User: The target is a HEPN domain-containing protein, and the binder is a nanobody.

Target sequence: MPINLDDLRANIDEYIEVDEMAFKRGKYNSALIMYFKALVGICDYIIKKELNLEPKNHGERFSILRRYYPDLYRTVDKFFNFYRDAYERRITKREVGELRNEVLRLTDRIR

Starting nanobody: QLQLQESGPGLVKPSETLSLTCTVSGGSISSSPGAWSWIRQPPGKGLEWIGHIIQSGSTEYNPSLKNRVTISVDTSKNQFSLKLSSVTAADTAVYYCARGLPFDGRLLSRGQGTLVTVSS

A model of the two together, with the target as the first chain:
Amino acid sequence: MPINLDDLRANIDEYIEVDEMAFKRGKYNSALIMYFKALVGICDYIIKKELNLEPKNHGERFSILRRYYPDLYRTVDKFFNFYRDAYERRITKREVGELRNEVLRLTDRIR
Amino acid sequence: QLQLQESGPGLVKPSETLSLTCTVSGGSISSSPGAWSWIRQPPGKGLEWIGHIIQSGSTEYNPSLKNRVTISVDTSKNQFSLKLSSVTAADTAVYYCARGLPFDGRLLSRGQGTLVTVSS
């Protein structure tokens, strides 16, 4: 289902608002998972805006990012490891904070 | 891999419309990802982004130029075009077409550039 850029942006902003609340309440595993979803949304926004592509899965997204956005690829790759870890162990405040800071920085760059 | 070439008049009179075409070869606009872009460099100055169009037809323009700029694509000719209306001497520049990624400021491909002089 295609989503326009304005709606993609609104969804990203909504995710971040909810995640900020979870982070403040110390729910770090949930916050990390949802910040990672926000990061993926930001990537998909950039890919759609500039390339008119819609990745169908993480494999396709990584392929596009590696080819066209190597810095963003490295960011997503790093935090994908944290995302997977969130299902297997307790995530620290510092780990969520690292991802949160990147999400906020990248969101400012797509305004 | 892709090759981009600008074409159009090198001299344009003040108040008229500057019209340039970029011809793409070695691949097709309809199947090649990217922001199909126009960029210019006035004499002695840095590069200025004019705007771009993506495959869907969606456009984005430099706010300082936006009321005077139209960028379009003709997939049947594998070309994209710039129209800049109401030109003045300040619009004299080398104009480049490019395939770019504005988020990172990267150019994947760029034409050789064409000088357009606005003069009586």
């Amino acid at each position: 289902m295609p989503i326009n850029l304005d709606d993609l942006r609104a969804n990203i902003d909504e995710y971040i608002e909810v995640d900020e609340m979870a982070f403040k309440r110390g729910k770090y595993n949930s916050a990390l998972i949802m910040y990672f979803k926000a990061l993926v949304g930001i990537c998909d926004y950039i890919i759609k805006k500039e390339l008119n592509l819609e990745p169908k899965n993480h494999g396709e997204r990584f392929s596009i990012l590696r080819r066209y956005y190597p810095d963003l690829y490295r960011t997503v790759d790093k935090f994908f490891n944290f995302y997977r870890d969130a299902y297997e162990r307790r995530i620290t405040k510092r780990e969520v904070g690292e991802l949160r800071n990147e999400v906020l920085r990248l969101t400012d760059r797509i305004r | 891999q892709l090759q981009l070439q600008e074409s159009g008049p090198g001299l344009v009179k003040p108040s008229e419309t500057l019209s340039l075409t970029c011809t793409v070869s070695g691949g097709s606009i309809s199947s090649s990802p990217g922001a199909w872009s126009w960029i210019r460099q006035p004499p002695g100055k840095g590069l200025e982004w004019i705007g771009h169009i993506i495959q869907s037809g969606s456009t984005e323009y430099n706010p300082s130029l936006k009321n005077r700029v139209t960028i379009s694509v003709d997939t049947s000719k594998n070309q994209f075009s710039l129209k800049l209306s109401s030109v003045t001497a300040a619009d004299t520049a080398v104009y480049y077409c490019a395939r770019g990624l504005p988020f990172d400021g990267r150019l994947l491909s760029r034409g050789q550039g064409t000088l357009v002089t606005v003069s009586s």

What does the site look like?

Model: It is largely helical, mixing the target's charged K49, E50 and R109 with nonpolar I46, L51 and I110 and aromatic Y68 and Y69. Every structure here, like every gain or loss, is computed rather than measured. Numbering runs sequentially along each chain, with no antibody scheme. Each step changes the nanobody and is compared with the reference, the best design so far.

User: What does P33M do in CDR1?

Model: It is predicted to be damaging. P33 rests against the target's L51 and Y68, whereas the methionine variant has no reliable pose. Proline's compact ring may suit both the space and the loop's shape.

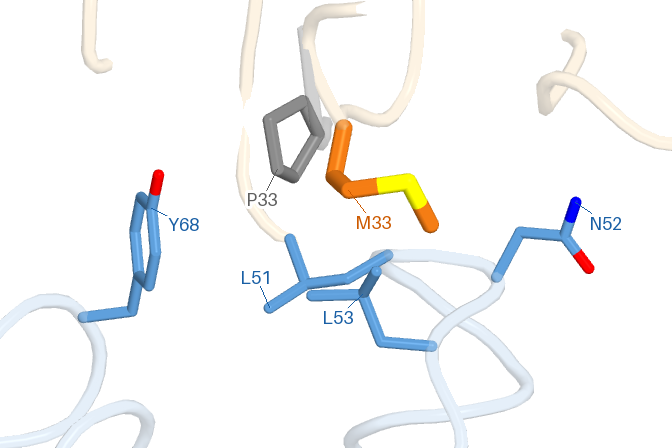
P33M overlaid on the reference pose, with the old side chain gray, the new one orange, and target residues including L51 and Y68 blue. The close-ups each come from a single predicted structure, whose polar contacts are dashed; only those that persist from model to model count as bonds in the text.

User: And P33W together with I54S in CDR2?

Model: The pair is predicted to be damaging. It replaces both the proline and the isoleucine lying against target E50. No dependable complex emerges, and neither change can be blamed alone.

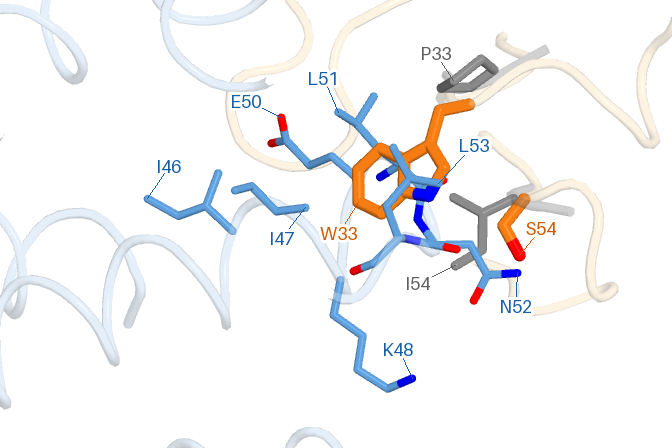
P33W and I54S overlaid on the reference pose near target E50, L51 and N52.

User: What about D104G in CDR3?

Model: The prediction is that it is damaging. D104 forms a salt bridge with target R109. Glycine removes the charge and may loosen the loop, though the variant's placement is too uncertain to tell.

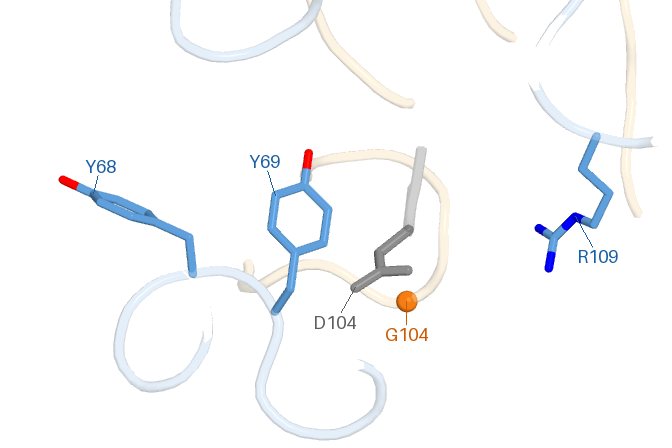
D104G beside target Y68, Y69 and R109.

User: How does I54Y fare?

Model: It is predicted to be advantageous and becomes the reference. Tyrosine keeps the contact with target E50 and adds K49, plausibly because a broad ring can cover the carbon stems of both. The nanobody's G34 also gains a backbone-to-backbone hydrogen bond with E50, while its L101 and L108 lose contact with target L51 and Y68, respectively.

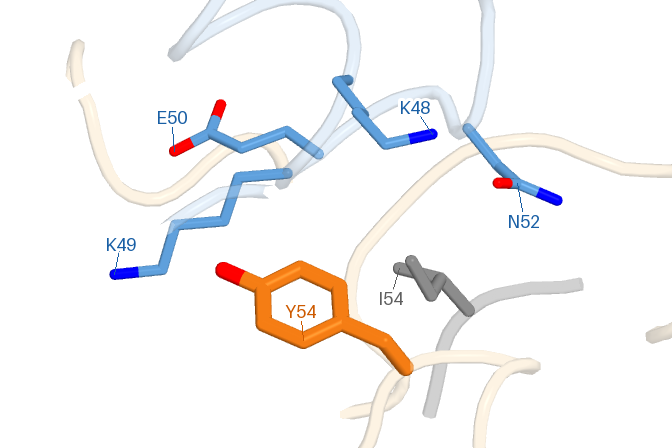
I54Y beside target K49 and E50.

User: With Y54 in place, what does R106S do?

Model: This step is predicted to be severely damaging. R106, in CDR3, hydrogen-bonds to the backbone of target Y68. Serine is probably too short to reach it, and no convincing pose remains.

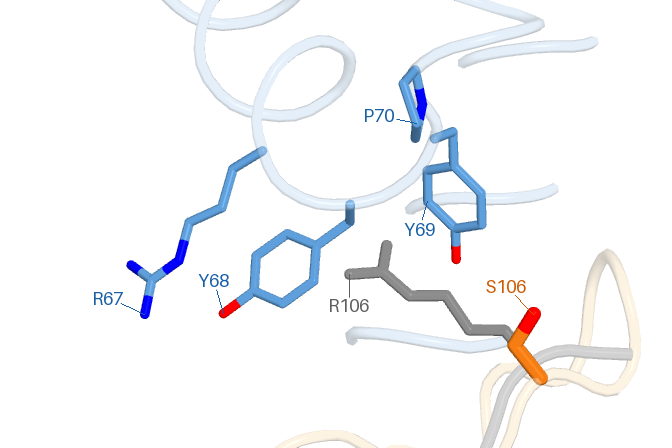
R106S overlaid on the reference pose near target R67, Y68 and P70.

User: And E60Y in CDR2?

Model: It is predicted to be very damaging. E60 makes a salt bridge with target K49, which neutral tyrosine cannot reproduce. The variant cannot be placed reliably, suggesting that the charge pair helps position the nanobody.

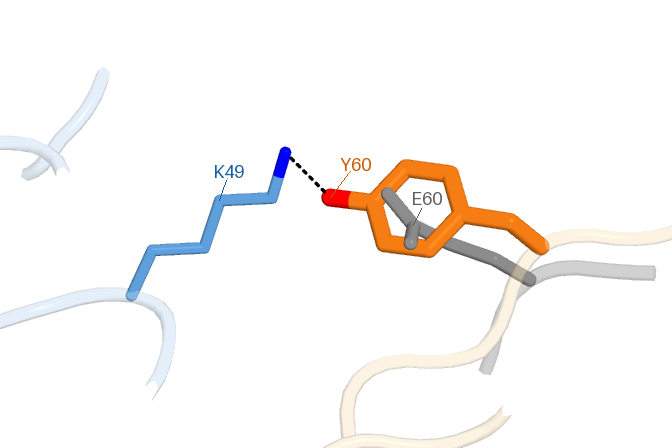
E60Y beside target K49.

User: What if P33I is combined with E60D?

Model: Together they are predicted to be strongly damaging, leaving the pose unresolved. Isoleucine replaces the proline next to target L51, while aspartate keeps the charge facing K49 but shortens its reach. Either or both could be responsible.

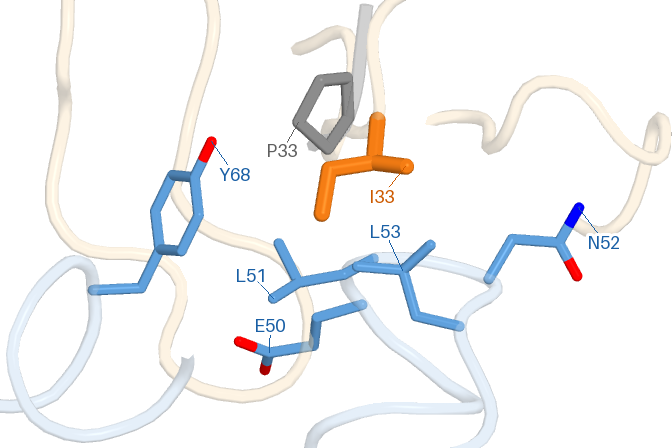
P33I overlaid on the reference pose near target L51 and Y68.

User: How about G34Y with Y54D?

Model: The combination is predicted to be highly damaging, with no trustworthy pose. Tyrosine may crowd the spot where CDR1's backbone bonds to target E50. Aspartate removes the ring covering K49 and E50 and could repel the latter. This step does not separate those effects.

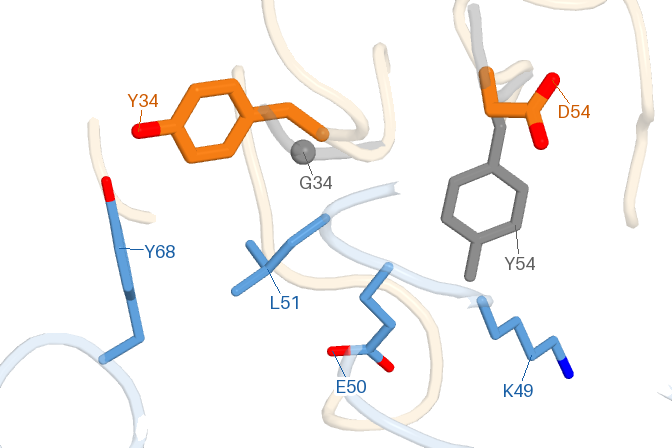
G34Y and Y54D overlaid on the reference pose near target K49, E50 and L51.

User: What comes of Y54L with D104S?

Model: They are predicted to be advantageous, and both carry forward. Leucine keeps the contact with target K49 but gives up E50. By this stage D104 only grazes target Y68, Y69 and R109, so there seems little to lose, and serine just brushes Y69. Nearby, the nanobody's F103 adds packing against target L106, and its R106 adds a hydrogen bond to the backbone of target R67. CDR3 may be settling in better, but neither change earns the credit alone.

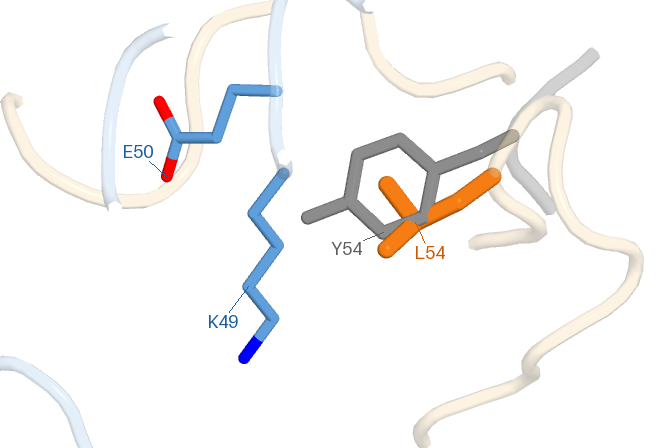
Y54L beside target K49 and E50.

User: On that reference, what does F103M do?

Model: It is predicted to be damaging. Methionine still meets target I46, Y69, R109 and I110 and keeps the backbone hydrogen bonds to E50 and R109, but it misses L106. The nanobody's R106 also loses its bond to target Y68, although S104 gains packing against Y69. The phenyl ring probably fills this largely nonpolar pocket better than a flexible chain.

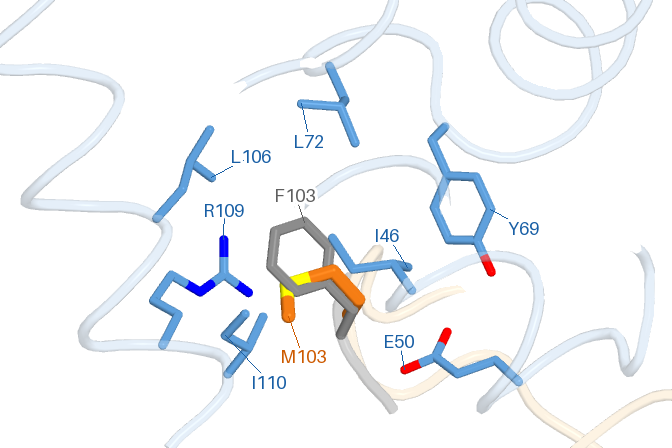
F103M among target I46, Y69, L106, R109 and I110.

User: And L101R, also in CDR3?

Model: A heavily damaging effect is predicted. L101 lies against target Y68 and Y69, and the arginine variant finds no secure pose. A long, charged side chain may be hard to bury against those rings.

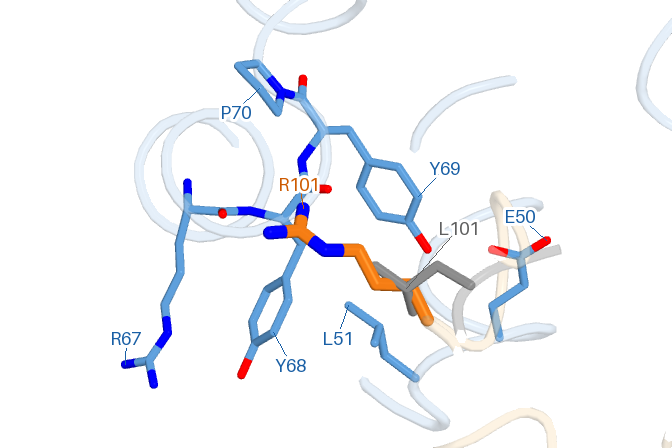
L101R overlaid on the reference pose near target Y68 and Y69.

User: What about L108H, further along that loop?

Model: It is predicted to be very damaging. In the current reference, L108 again touches target Y68. The more polar histidine may suit that contact poorly, but its position cannot be established.

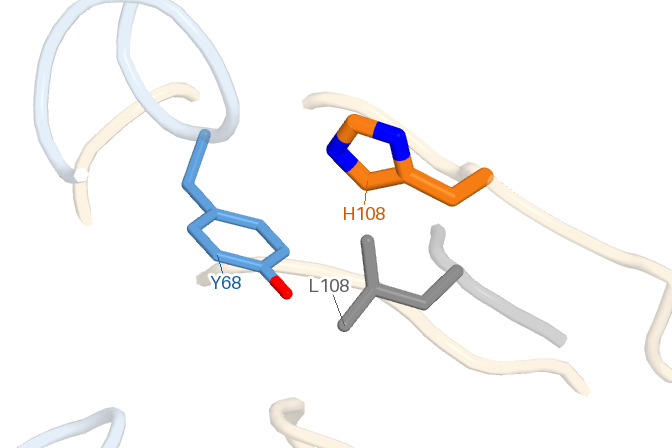
L108H beside target Y68.

User: How does G34E fare?

Model: This change is predicted to be severely damaging. G34 sits backbone to backbone with target E50, where glutamate could bring both crowding and charge repulsion. There is no reliable pose to distinguish the two.

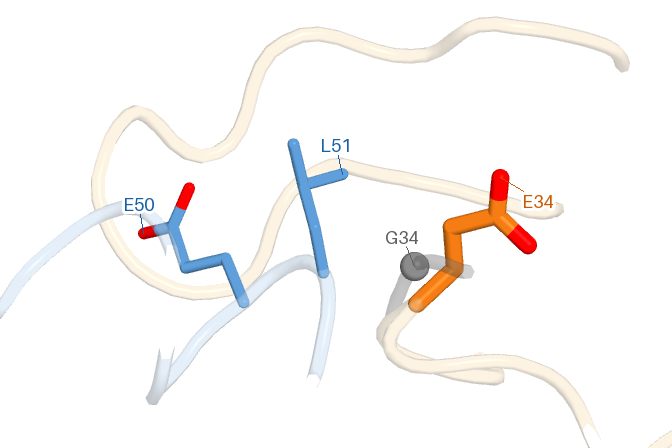
G34E overlaid on the reference pose near target E50 and L51.

User: And A35K next door?

Model: It is predicted to be strongly damaging. A35 only skims target E50, and although lysine offers the opposite charge, the complex becomes uncertain. So slight a contact does not explain the result, though space may be tight.

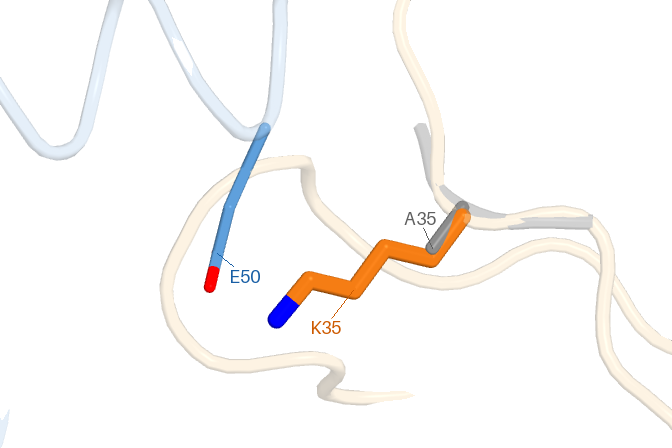
A35K overlaid on the reference pose near target E50.

User: What does P33L do?

Model: It is predicted to be highly damaging. Proline leans on target L51 in this reference, while leucine yields no credible pose. As with methionine, being nonpolar is apparently not enough to replace it.

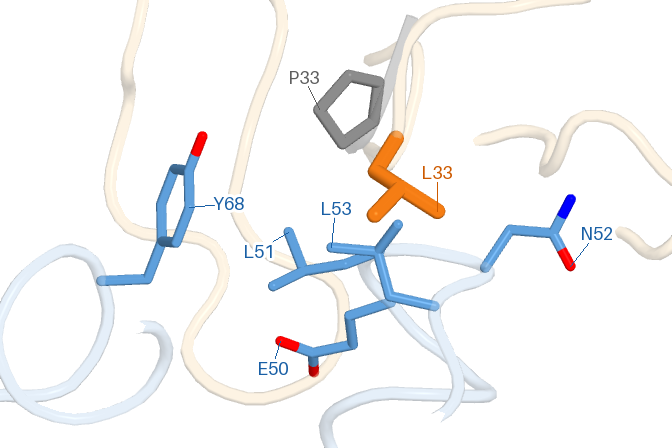
P33L overlaid on the reference pose near target L51 and Y68.

User: How about L54F?

Model: The change is predicted to be advantageous and joins the reference. Leucine contacts only target K49, whereas phenylalanine covers E50 as well. This echoes tyrosine and suggests that a ring can span both without a hydroxyl.

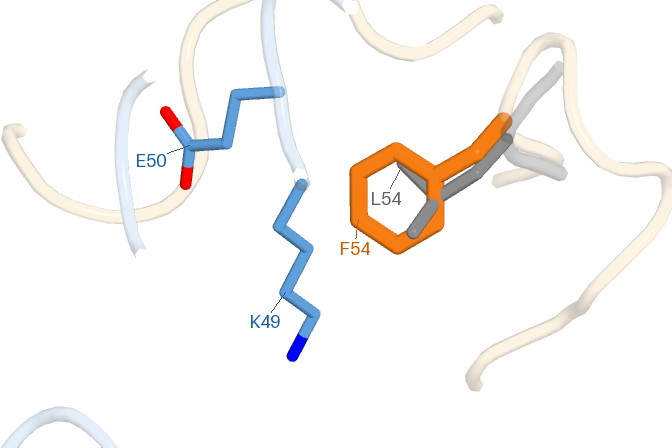
L54F beside target K49 and E50.

User: And R106Y?

Model: It is predicted to be damaging. Tyrosine lies against target Y68 but gives up arginine's hydrogen bonds to the R67 and Y68 backbone. The nanobody's L101 gains contacts with target E50 and L51, and its S104 bonds to the Y68 backbone, yet these apparently fail to compensate. Arginine's reach and multiple donors seem better suited here.

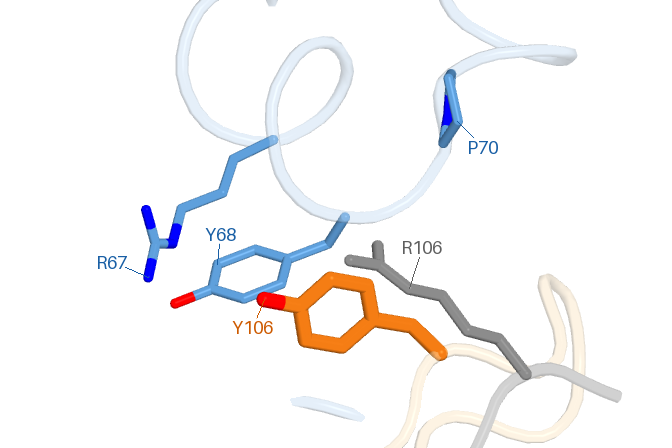
R106Y beside target R67, Y68 and P70.

User: Which design comes out best overall?

Model: The one carrying I54F and D104S relative to the start. Together these are predicted to be strongly advantageous, although confidence in the modelled interface is only moderate.

Final nanobody: QLQLQESGPGLVKPSETLSLTCTVSGGSISSSPGAWSWIRQPPGKGLEWIGHIFQSGSTEYNPSLKNRVTISVDTSKNQFSLKLSSVTAADTAVYYCARGLPFSGRLLSRGQGTLVTVSS

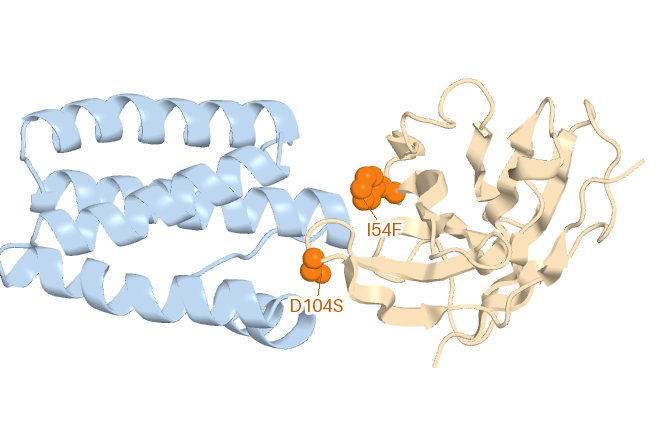
The final complex, with the target pale blue, the nanobody pale orange, and the side chains changed by I54F and D104S as orange spheres.

User: So what does this target want from a binder?

Model: The predictions favor nonpolar packing flanked by specific polar contacts. In CDR3, that means F103 in the pocket formed by target I46, Y69, L106, R109 and I110, L101 against Y68 and Y69, and R106 reaching the backbone of target R67 and Y68. Leucine is preferred to histidine at 108, although its contact comes and goes. Serine is accommodated at 104, though it is never tested alone.

Around target K49 and E50, they favor an aromatic ring at nanobody position 54, glutamate at 60 for the salt bridge, and a compact P33, G34 and A35 stretch that lets CDR1 approach closely. They disfavor larger side chains in that stretch, a positive charge at 101, a flexible chain at 103, glycine at 104, and giving up the polar contacts of E60 or R106.